The target is the energy transducer TonB from a Gemmatimonadota bacterium.

Target sequence: MWDQDIEGQTLLRVRVNDVGRVDDVEIMQSSGHPALDTAAVRGARSLRFEPARRNGKRIEVWAQVPVEFSKQAQPGGGDRY

Starting antibody Fv, with its heavy (H:) and light (L:) chains each numbered sequentially: VH: EVQLQQSGTVLARPGASVKMSCEASGYTSTVVEIHWVKQRPGQGLEWIGAILLYSGYISYIQKFKGKAKLTAVTSTTSVYMELSSLTNEDSAVYYCTLWDLSTGRDYWGQGTLVTVSA VL: EIVLTQSPVTLSVTPGDSVSLSCRASRDVNNYFHWFQQTSHESPRLLIKYADERASGIPSRFSGSGSGTDFTLSINSVETEDFGMYFCQQDGGFIATFGGGTKLEIK

The two are predicted to dock like this:
């Protein structure tokens, strides 16, 4: 994080493939701060998920990921952006 | 398709400055970064700095603060790097790269050769 | 700044050998860690991103592992086109750094 005083929320949509990796990230709702949005996207690229299943078969899905940035939550690995 | 076209070879004298360009085209993602990398002949890769096109944020590794200056013209997707106070140590190939944060894909320009000699 | 230390500096092998290249970070970089290959006079290319994910078009003989500070690139059955330089990179803090490189050369 460049500025610890910036607050807001970025709503992302991430595509999770059938092996649990993120292979696309879209900003659904900007925080109003491009720097926070960029940090949110960078964080989402590194995420790992358990693959989604339908009737026992692994499937690709889109998931919504809200990323919240707050003064009281210091930015750091795995914390909110 | 994504393409990074870099400007041509530069021959310069010590103490001069050089400004090189990187034109990025064919990408569709909003959140992209342009990074600059130095490679001296027979040497490894050195990261110089980056400009985050979505946010306008610019970062440099400490060694290149004051040496390199990155600028962007967002209407044309052109990014520039200026190197100042050139010395023989600046003789290298300089790559621009595009990191597409949405897709996780990475693209490299062909490099710009800079030769500094008296 | 985060220092990446690659070892060995040079690795001499015969085609068909399997090898592992090591990279150690001076601080925890989680999985914001990538491997690049540079053969001949061409620009480097991304091999492995986020520690263990092969980039598009990379053969399955390449694999990555590790997290935090210790990372490994493995090449099963080295092919003649694999000889060249290998660089690790971290980019977790908006300032990236590269390791010094490992040269993979024919024995």
């Amino acid at each position: 994080m460049w500025d610890q005083d910036i607050e807001g929320q970025t709503l992302l949509r991430v595509r999770v493939n059938d092996v649990g990796r993120v292979d696309d990230v879209e900003i659904m709702q900007s925080s109003g701060h491009p720097a926070l949005d960029t940090a949110a996207v960078r964080g989402a690229r590194s995420l790992r998920f358990e693959p989604a299943r339908r009737n026992g078969k692994r499937i690709e899905v889109w998931a919504q990921v809200p990323v919240e940035f707050s003064k009281q939550a210091q930015p750091g690995g795995g914390d909110r952006y | 398709e994504v393409q990074l076209q870099q400007s041509g070879t530069v021959l310069a004298r010590p103490g001069a400055s050089v400004k090189m360009s990187c034109e990025a085209s064919g990408y569709t993602s909003t959140v992209v970064e342009i990074h600059w990398v130095k490679q001296r002949p027979g040497q490894g890769l050195e990261w110089i700095g980056a400009i985050l096109l979505y946010s306008g944020y610019i970062s440099y590794i400490q060694k290149f603060k004051g040496k390199a200056k990155l600028t962007a013209v967002t209407s044309t997707t052109s990014v520039y790097m200026e190197l100042s106070s050139l010395t023989n140590e600046d003789s290298a190939v300089y790559y621009c790269t595009l990191w597409d944060l949405s897709t996780g894909r990475d693209y490299w320009g062909q490099g710009t050769l800079v030769t500094v000699s008296a | 700044e985060i220092v990446l230390t690659q070892s060995p500096v040079t690795l001499s092998v015969t085609p068909g050998d399997s090898v592992s290249l090591s990279c150690r970070a001076s601080r925890d970089v989680n999985n914001y860690f990538h491997w690049f290959q540079q053969t001949s006079h061409e620009s480097p290319r991304l091999l492995i991103k986020y520690a263990d994910e092969r980039a598009s078009g990379i053969p399955s003989r390449f694999s990555g592992s590790g997290s935090g500070t210790d990372f490994t690139l493995s090449i099963n059955s080295v092919e003649t086109e694999d000889f060249g330089m290998y660089f690790c990179q971290q980019d977790g803090g908006f300032i990236a750094t590269f390791g010094g490189g490992t040269k993979l050369e024919i024995k």

All structures and outcomes here are computed predictions, not experimental measurements.

## Candidate 1

Problem: H:Ser102 hydrogen-bonds with target Val25 and Arg45, and L:Tyr32 with Arg42 and Ser46 (unprefixed residues are always the target's). Does pairing H:Ser102Asn with L:Tyr32Asn gain or lose affinity?

Solution: It gains predicted affinity and becomes the reference, the design that new swaps build on. H:Asn102 keeps serine's bonds, L:Asn32 only grazes Ser46, and L:Glu53 picks up a salt bridge to Arg48. That bridge may explain the gain, but neither swap can be credited alone.

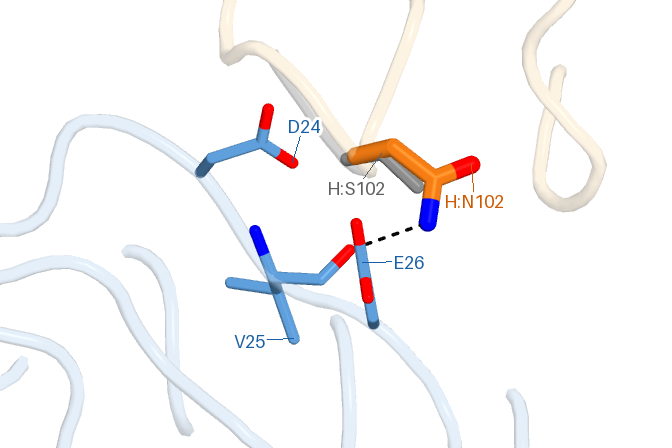
H:Ser102Asn beside Asp24, Val25 and Glu26, with the old side chain gray, the new one orange and target residues blue. In every panel, a dashed line is a polar contact in that particular model; a bond that most other predictions lack is treated as absent in the text.

## Candidate 2

Problem: H:Gly104, in CDR-H3, brushes Arg45. Is H:Gly104Arg an upgrade or a downgrade?

Solution: A predicted downgrade. The arginine lands near Arg21, the pose shifts, and H:Tyr54 loses its hydrogen bond to Asp37. Repulsion between positive charges is a likely cause.

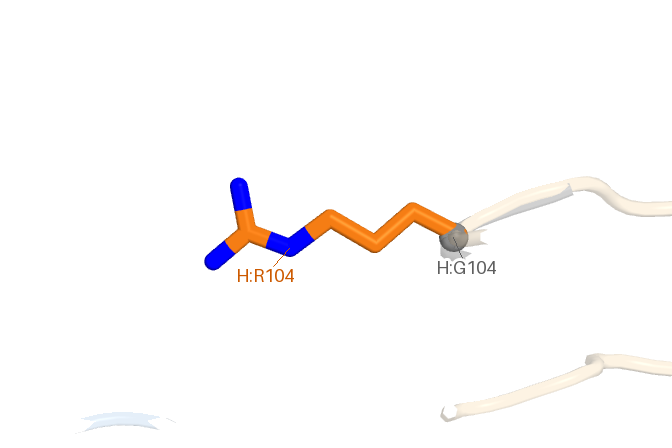
H:Gly104Arg, with the old binder overlaid on the new pose.

## Candidate 3

Problem: In CDR-L3, the backbone of L:Gly93 hydrogen-bonds to Arg42. Can you tell whether L:Gly93Asp damages the interface?

Solution: No, binding is predicted to hold, and the reference stays. The aspartate gives up that bond and just reaches Tyr81, suggesting the bond is dispensable.

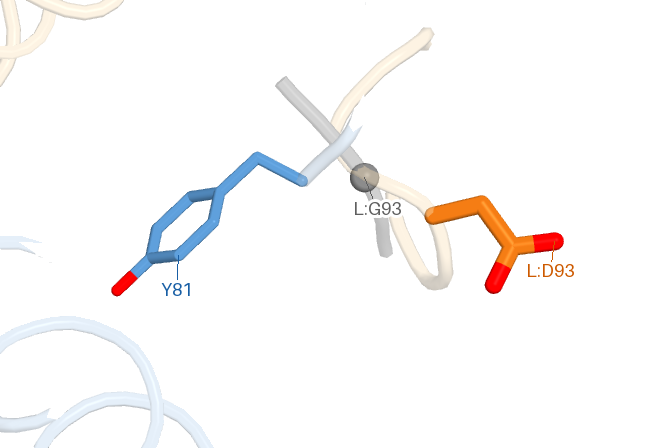
L:Gly93Asp beside Tyr81.

## Candidate 4

Problem: H:Asn102 bonds with Val25 and Arg45, while H:Thr103 skims Asp23, Asp24 and Arg45. Does affinity rise or fall with H:Asn102Asp plus H:Thr103Gln?

Solution: Predicted affinity falls sharply, and no reliable binding pose emerges. A new negative charge near Asp23 and Asp24 may be unwelcome, though there are no contacts to confirm this or separate the swaps.

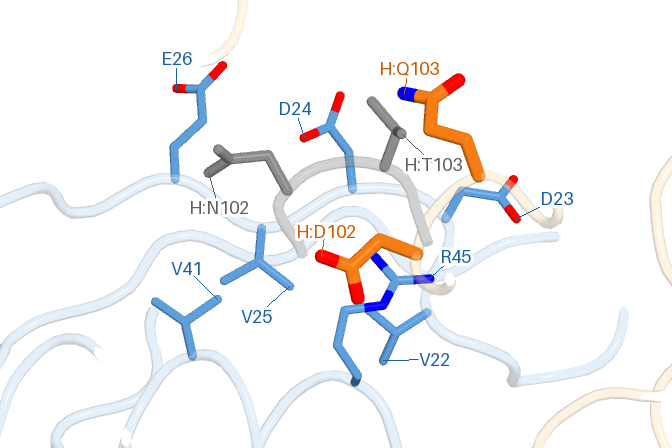
H:Asn102Asp and H:Thr103Gln overlaid on the earlier pose, near Asp23, Asp24, Val25 and Arg45.

## Candidate 5

Problem: L:Asp52, in CDR-L2, forms salt bridges with Arg21 and Arg48. Is L:Asp52Ser a step up or down for binding?

Solution: A step down, by prediction. Serine makes no lasting contact, and the pose shifts, moving H:Tyr54 from Pro34 and Asp37 toward Thr38 and Val41. The aspartate's charge probably anchors the light chain to these loop arginines.

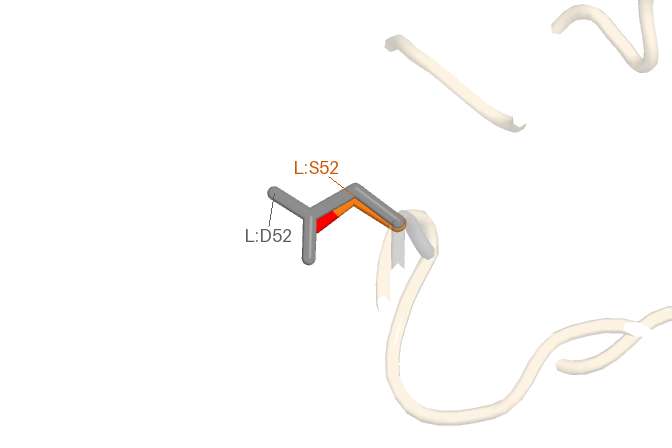
L:Asp52Ser, with the old binder overlaid on the new pose.

## Candidate 6

Problem: H:Asn102 hydrogen-bonds to the Val25 backbone, and H:Gly104 lightly touches Arg45. Do H:Asn102Met and H:Gly104Trp together harm the interface?

Solution: Yes, binding is expected to suffer. Methionine rests against Val25 and Glu26, and tryptophan against Arg45. However, H:Met102 retains only the backbone-to-backbone bond with Val25, and L:Tyr50 comes off Ser46. The added bulk apparently does not repay what is lost.

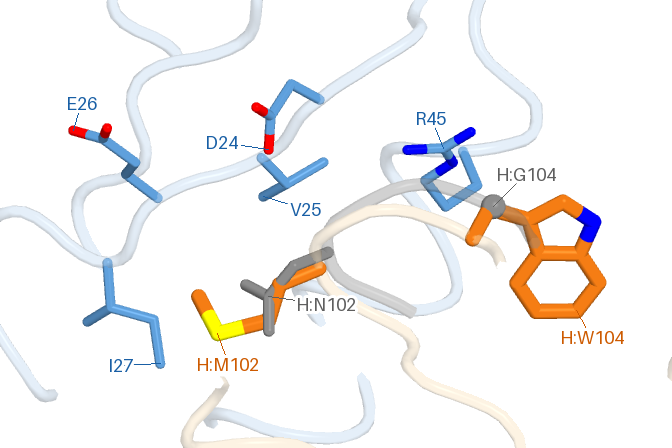
H:Asn102Met and H:Gly104Trp near Val25, Glu26 and Arg45.

## Candidate 7

Problem: H:Tyr54, in CDR-H2, lies against Ile27, Pro34 and Asp37, hydrogen-bonding to the last, while H:Leu101 leans on Arg42. Does H:Tyr54Ile with H:Leu101Ile gain or lose affinity?

Solution: It loses a great deal of predicted affinity, and the binder cannot be placed with confidence. Isoleucine lacks tyrosine's reach and hydroxyl, a plausible cause, although H:Leu101Ile may contribute.

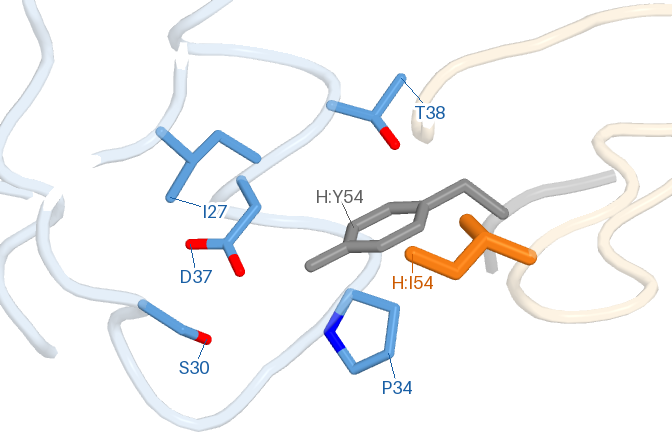
H:Tyr54Ile near Ile27, Pro34 and Asp37.

## Candidate 8

Problem: H:Asn102 bonds with Val25 and Arg45, and L:Asn32 grazes Ser46. Is H:Asn102Leu plus L:Asn32Gln an upgrade or a downgrade?

Solution: Neither; it is a predicted sideways move, and the reference stands. Leucine keeps the bonds made through its backbone and nestles against Val25 and Val41, while glutamine brushes Arg42 and Ser46. Hydrophobic packing may offset the lost side-chain hydrogen bond.

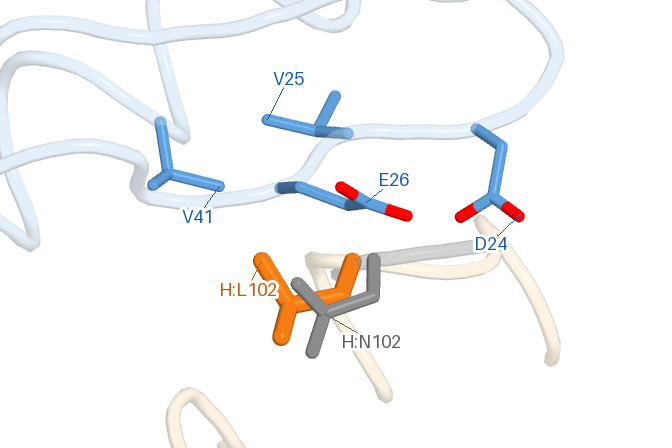
H:Asn102Leu near Val25 and Val41.

## Candidate 9

Problem: H:Tyr54 covers Ile27, Pro34 and Asp37, and H:Leu101 contacts Arg42. Would H:Tyr54Lys with H:Leu101Trp damage the interface?

Solution: Yes, modelled binding suffers badly, leaving no trustworthy pose to inspect. Flexible lysine may be a poor substitute for a flat ring, or tryptophan may crowd the helix carrying Arg42.

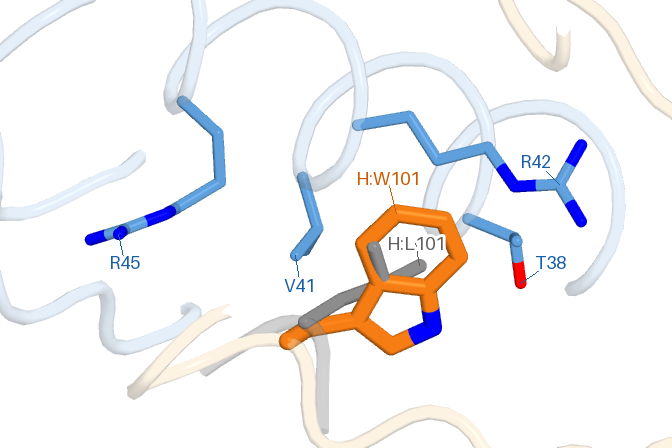
H:Leu101Trp near Thr38, Val41, Arg42 and Arg45.

## Candidate 10

Problem: H:Tyr54 hydrogen-bonds to Asp37 beside Ile27 and Pro34, while L:Tyr50 rests on Arg45 and Ser46. Do H:Tyr54Trp and L:Tyr50Trp raise or lower affinity?

Solution: Together they lower predicted affinity. H:Trp54 loses Pro34 and bonds to Thr38 instead of Asp37, and L:Trp50 loses Ser46. Despite new packing around Thr38, at least one larger ring seems to fit less well than tyrosine.

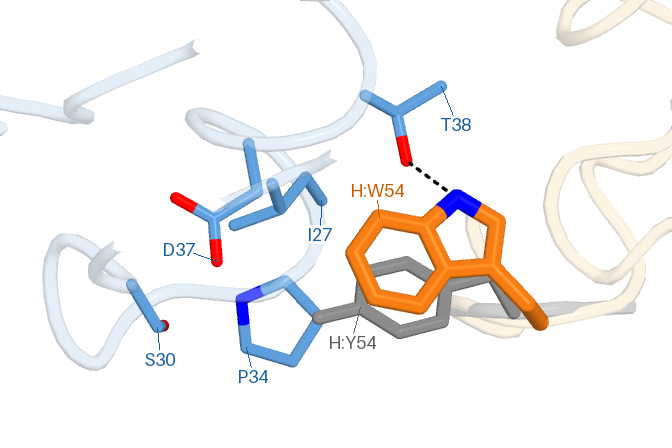
H:Tyr54Trp near Ile27, Pro34, Asp37 and Thr38.

## Candidate 11

Problem: H:Leu52, in CDR-H2, scarcely reaches Thr38, and L:Asn32, in CDR-L1, skims Ser46. Is H:Leu52Asp with L:Asn32Phe a step up or down?

Solution: A predicted step up, and both swaps enter the reference. Aspartate sits against Thr38 and hydrogen-bonds to it, while phenylalanine covers Arg42, Gly43 and Ser46, although H:Leu101 loses its packing against Arg42. Both swaps tighten loose contacts with the helix, where tiny Gly43 probably leaves room for a ring, so either could drive the gain.

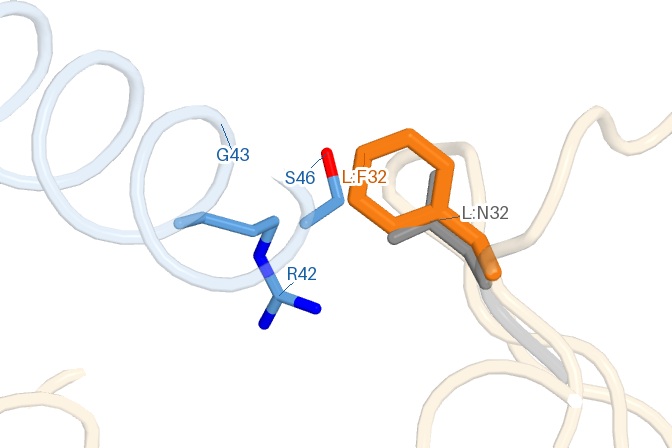
L:Asn32Phe near Arg42, Gly43 and Ser46.

## Candidate 12

Problem: H:Asn102 bonds with Val25 and Arg45, and L:Asp52 pairs with Arg21 and Arg48. Can you tell whether H:Asn102Leu plus L:Asp52Ala hurts the interface?

Solution: Yes, predicted binding suffers severely, with no dependable pose. Leucine is tolerated in candidate 8, whereas removing this aspartate hurts in candidate 5, so the missing charge is the likelier culprit.

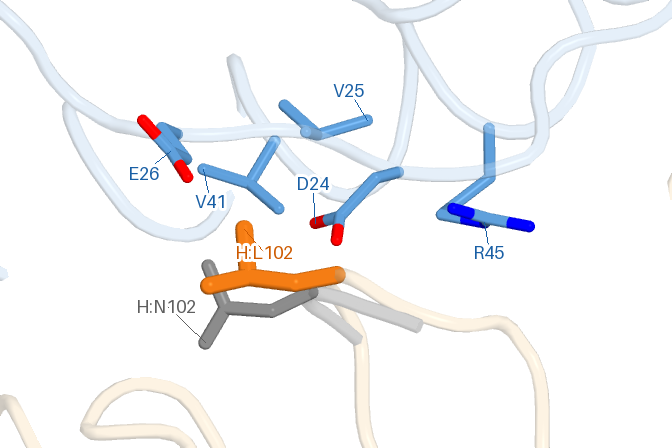
H:Asn102Leu overlaid on the earlier pose, near Val25, Val41 and Arg45.

## Candidate 13

Problem: H:Asp106, in CDR-H3, has no stable contact with the target. Does H:Asp106Glu gain or lose affinity?

Solution: It gains predicted affinity and joins the reference. Glutamate makes no stable contact either, so the contacts do not explain the result. An indirect effect on loop shape is possible.

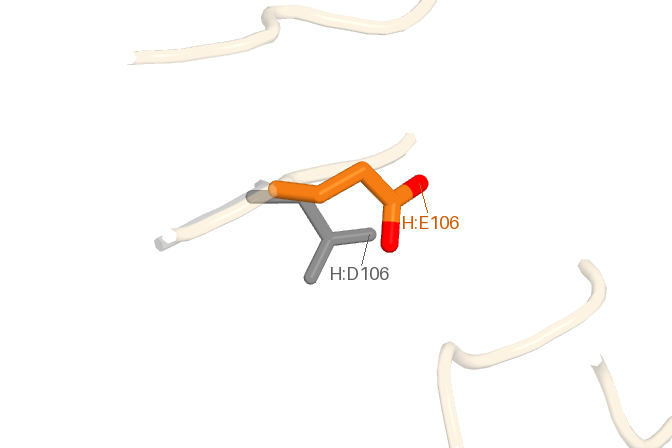
A close-up of H:Asp106Glu.

## Candidate 14

Problem: H:Tyr57 grazes Met1, while L:Glu53 lies against Arg21 and forms a salt bridge with Arg48. Is H:Tyr57Val with L:Glu53Gln an upgrade or a downgrade?

Solution: Neither; computed binding is about the same, so the reference is unchanged. Valine brushes Ala35 and glutamine stays against Arg21, but the bridge disappears, as does a backbone bond from H:Thr103 to Arg45. The bridge first seen in candidate 1 therefore looks optional here, unless the valine compensates.

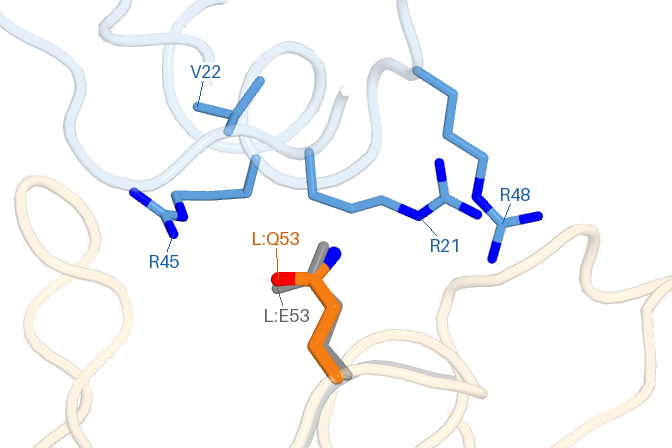
L:Glu53Gln near Arg21, Arg45 and Arg48.

## Candidate 15

Problem: L:Asp52 holds Arg21 and Arg48 through salt bridges. Does L:Asp52Trp damage the interface?

Solution: Yes, binding is expected to suffer. Tryptophan makes only glancing contact with the arginines, L:Glu53 loses its bridge to Arg48, and H:Tyr54 loses its bond to Asp37. Small and large replacements both fare worse, which points to charge as the key property.

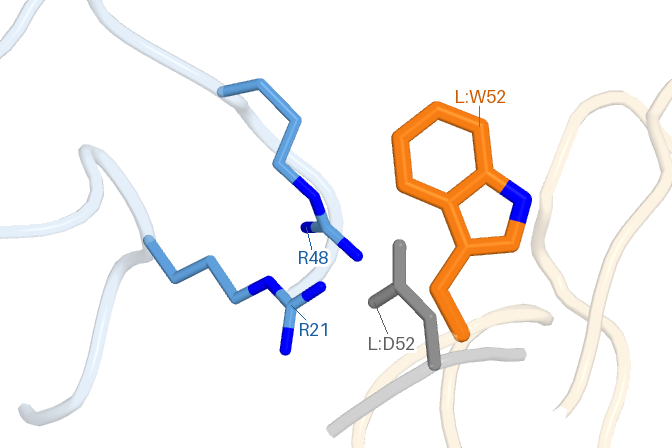
L:Asp52Trp near Arg21 and Arg48.

## What this target wants

The best design is candidate 13, predicted to bind far better than the start. Its net swaps are H:Leu52Asp, H:Ser102Asn, H:Asp106Glu and L:Tyr32Phe.

Final sequence: VH: EVQLQQSGTVLARPGASVKMSCEASGYTSTVVEIHWVKQRPGQGLEWIGAIDLYSGYISYIQKFKGKAKLTAVTSTTSVYMELSSLTNEDSAVYYCTLWDLNTGREYWGQGTLVTVSA VL: EIVLTQSPVTLSVTPGDSVSLSCRASRDVNNFFHWFQQTSHESPRLLIKYADERASGIPSRFSGSGSGTDFTLSINSVETEDFGMYFCQQDGGFIATFGGGTKLEIK

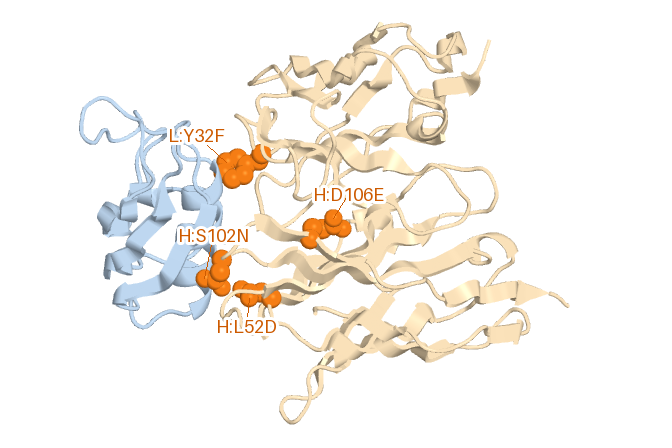
The final complex, with the target pale blue, the binder pale orange and side chains that differ from the start as orange spheres.

The predictions favor acidic side chains facing the target's arginines. The clearest case is L:Asp52, which pairs with Arg21 and Arg48, while neighboring L:Glu53 appears more replaceable. H:Glu33 and L:Asp91 pair with Arg42, though no swap tests them.

Along the target's helix, the favored design uses aromatic rings of moderate size: H:Tyr54 at Pro34 and Asp37, L:Phe32 over Gly43, and L:Tyr50 at Arg45 and Ser46. H:Asp52 adds a hydrogen-bond partner for Thr38. At the strand, H:Asn102 pairs backbone to backbone with Val25, a role that serine or leucine can also fill. H:Glu106 is preferred over aspartate for reasons that remain unclear.

The predictions argue against neutralizing L:Asp52 or replacing H:Gly104 with a positive residue. Less certainly, since these swaps come in pairs, they also discourage replacing H:Tyr54, putting an acid in place of H:Asn102, and crowding the interface with tryptophan.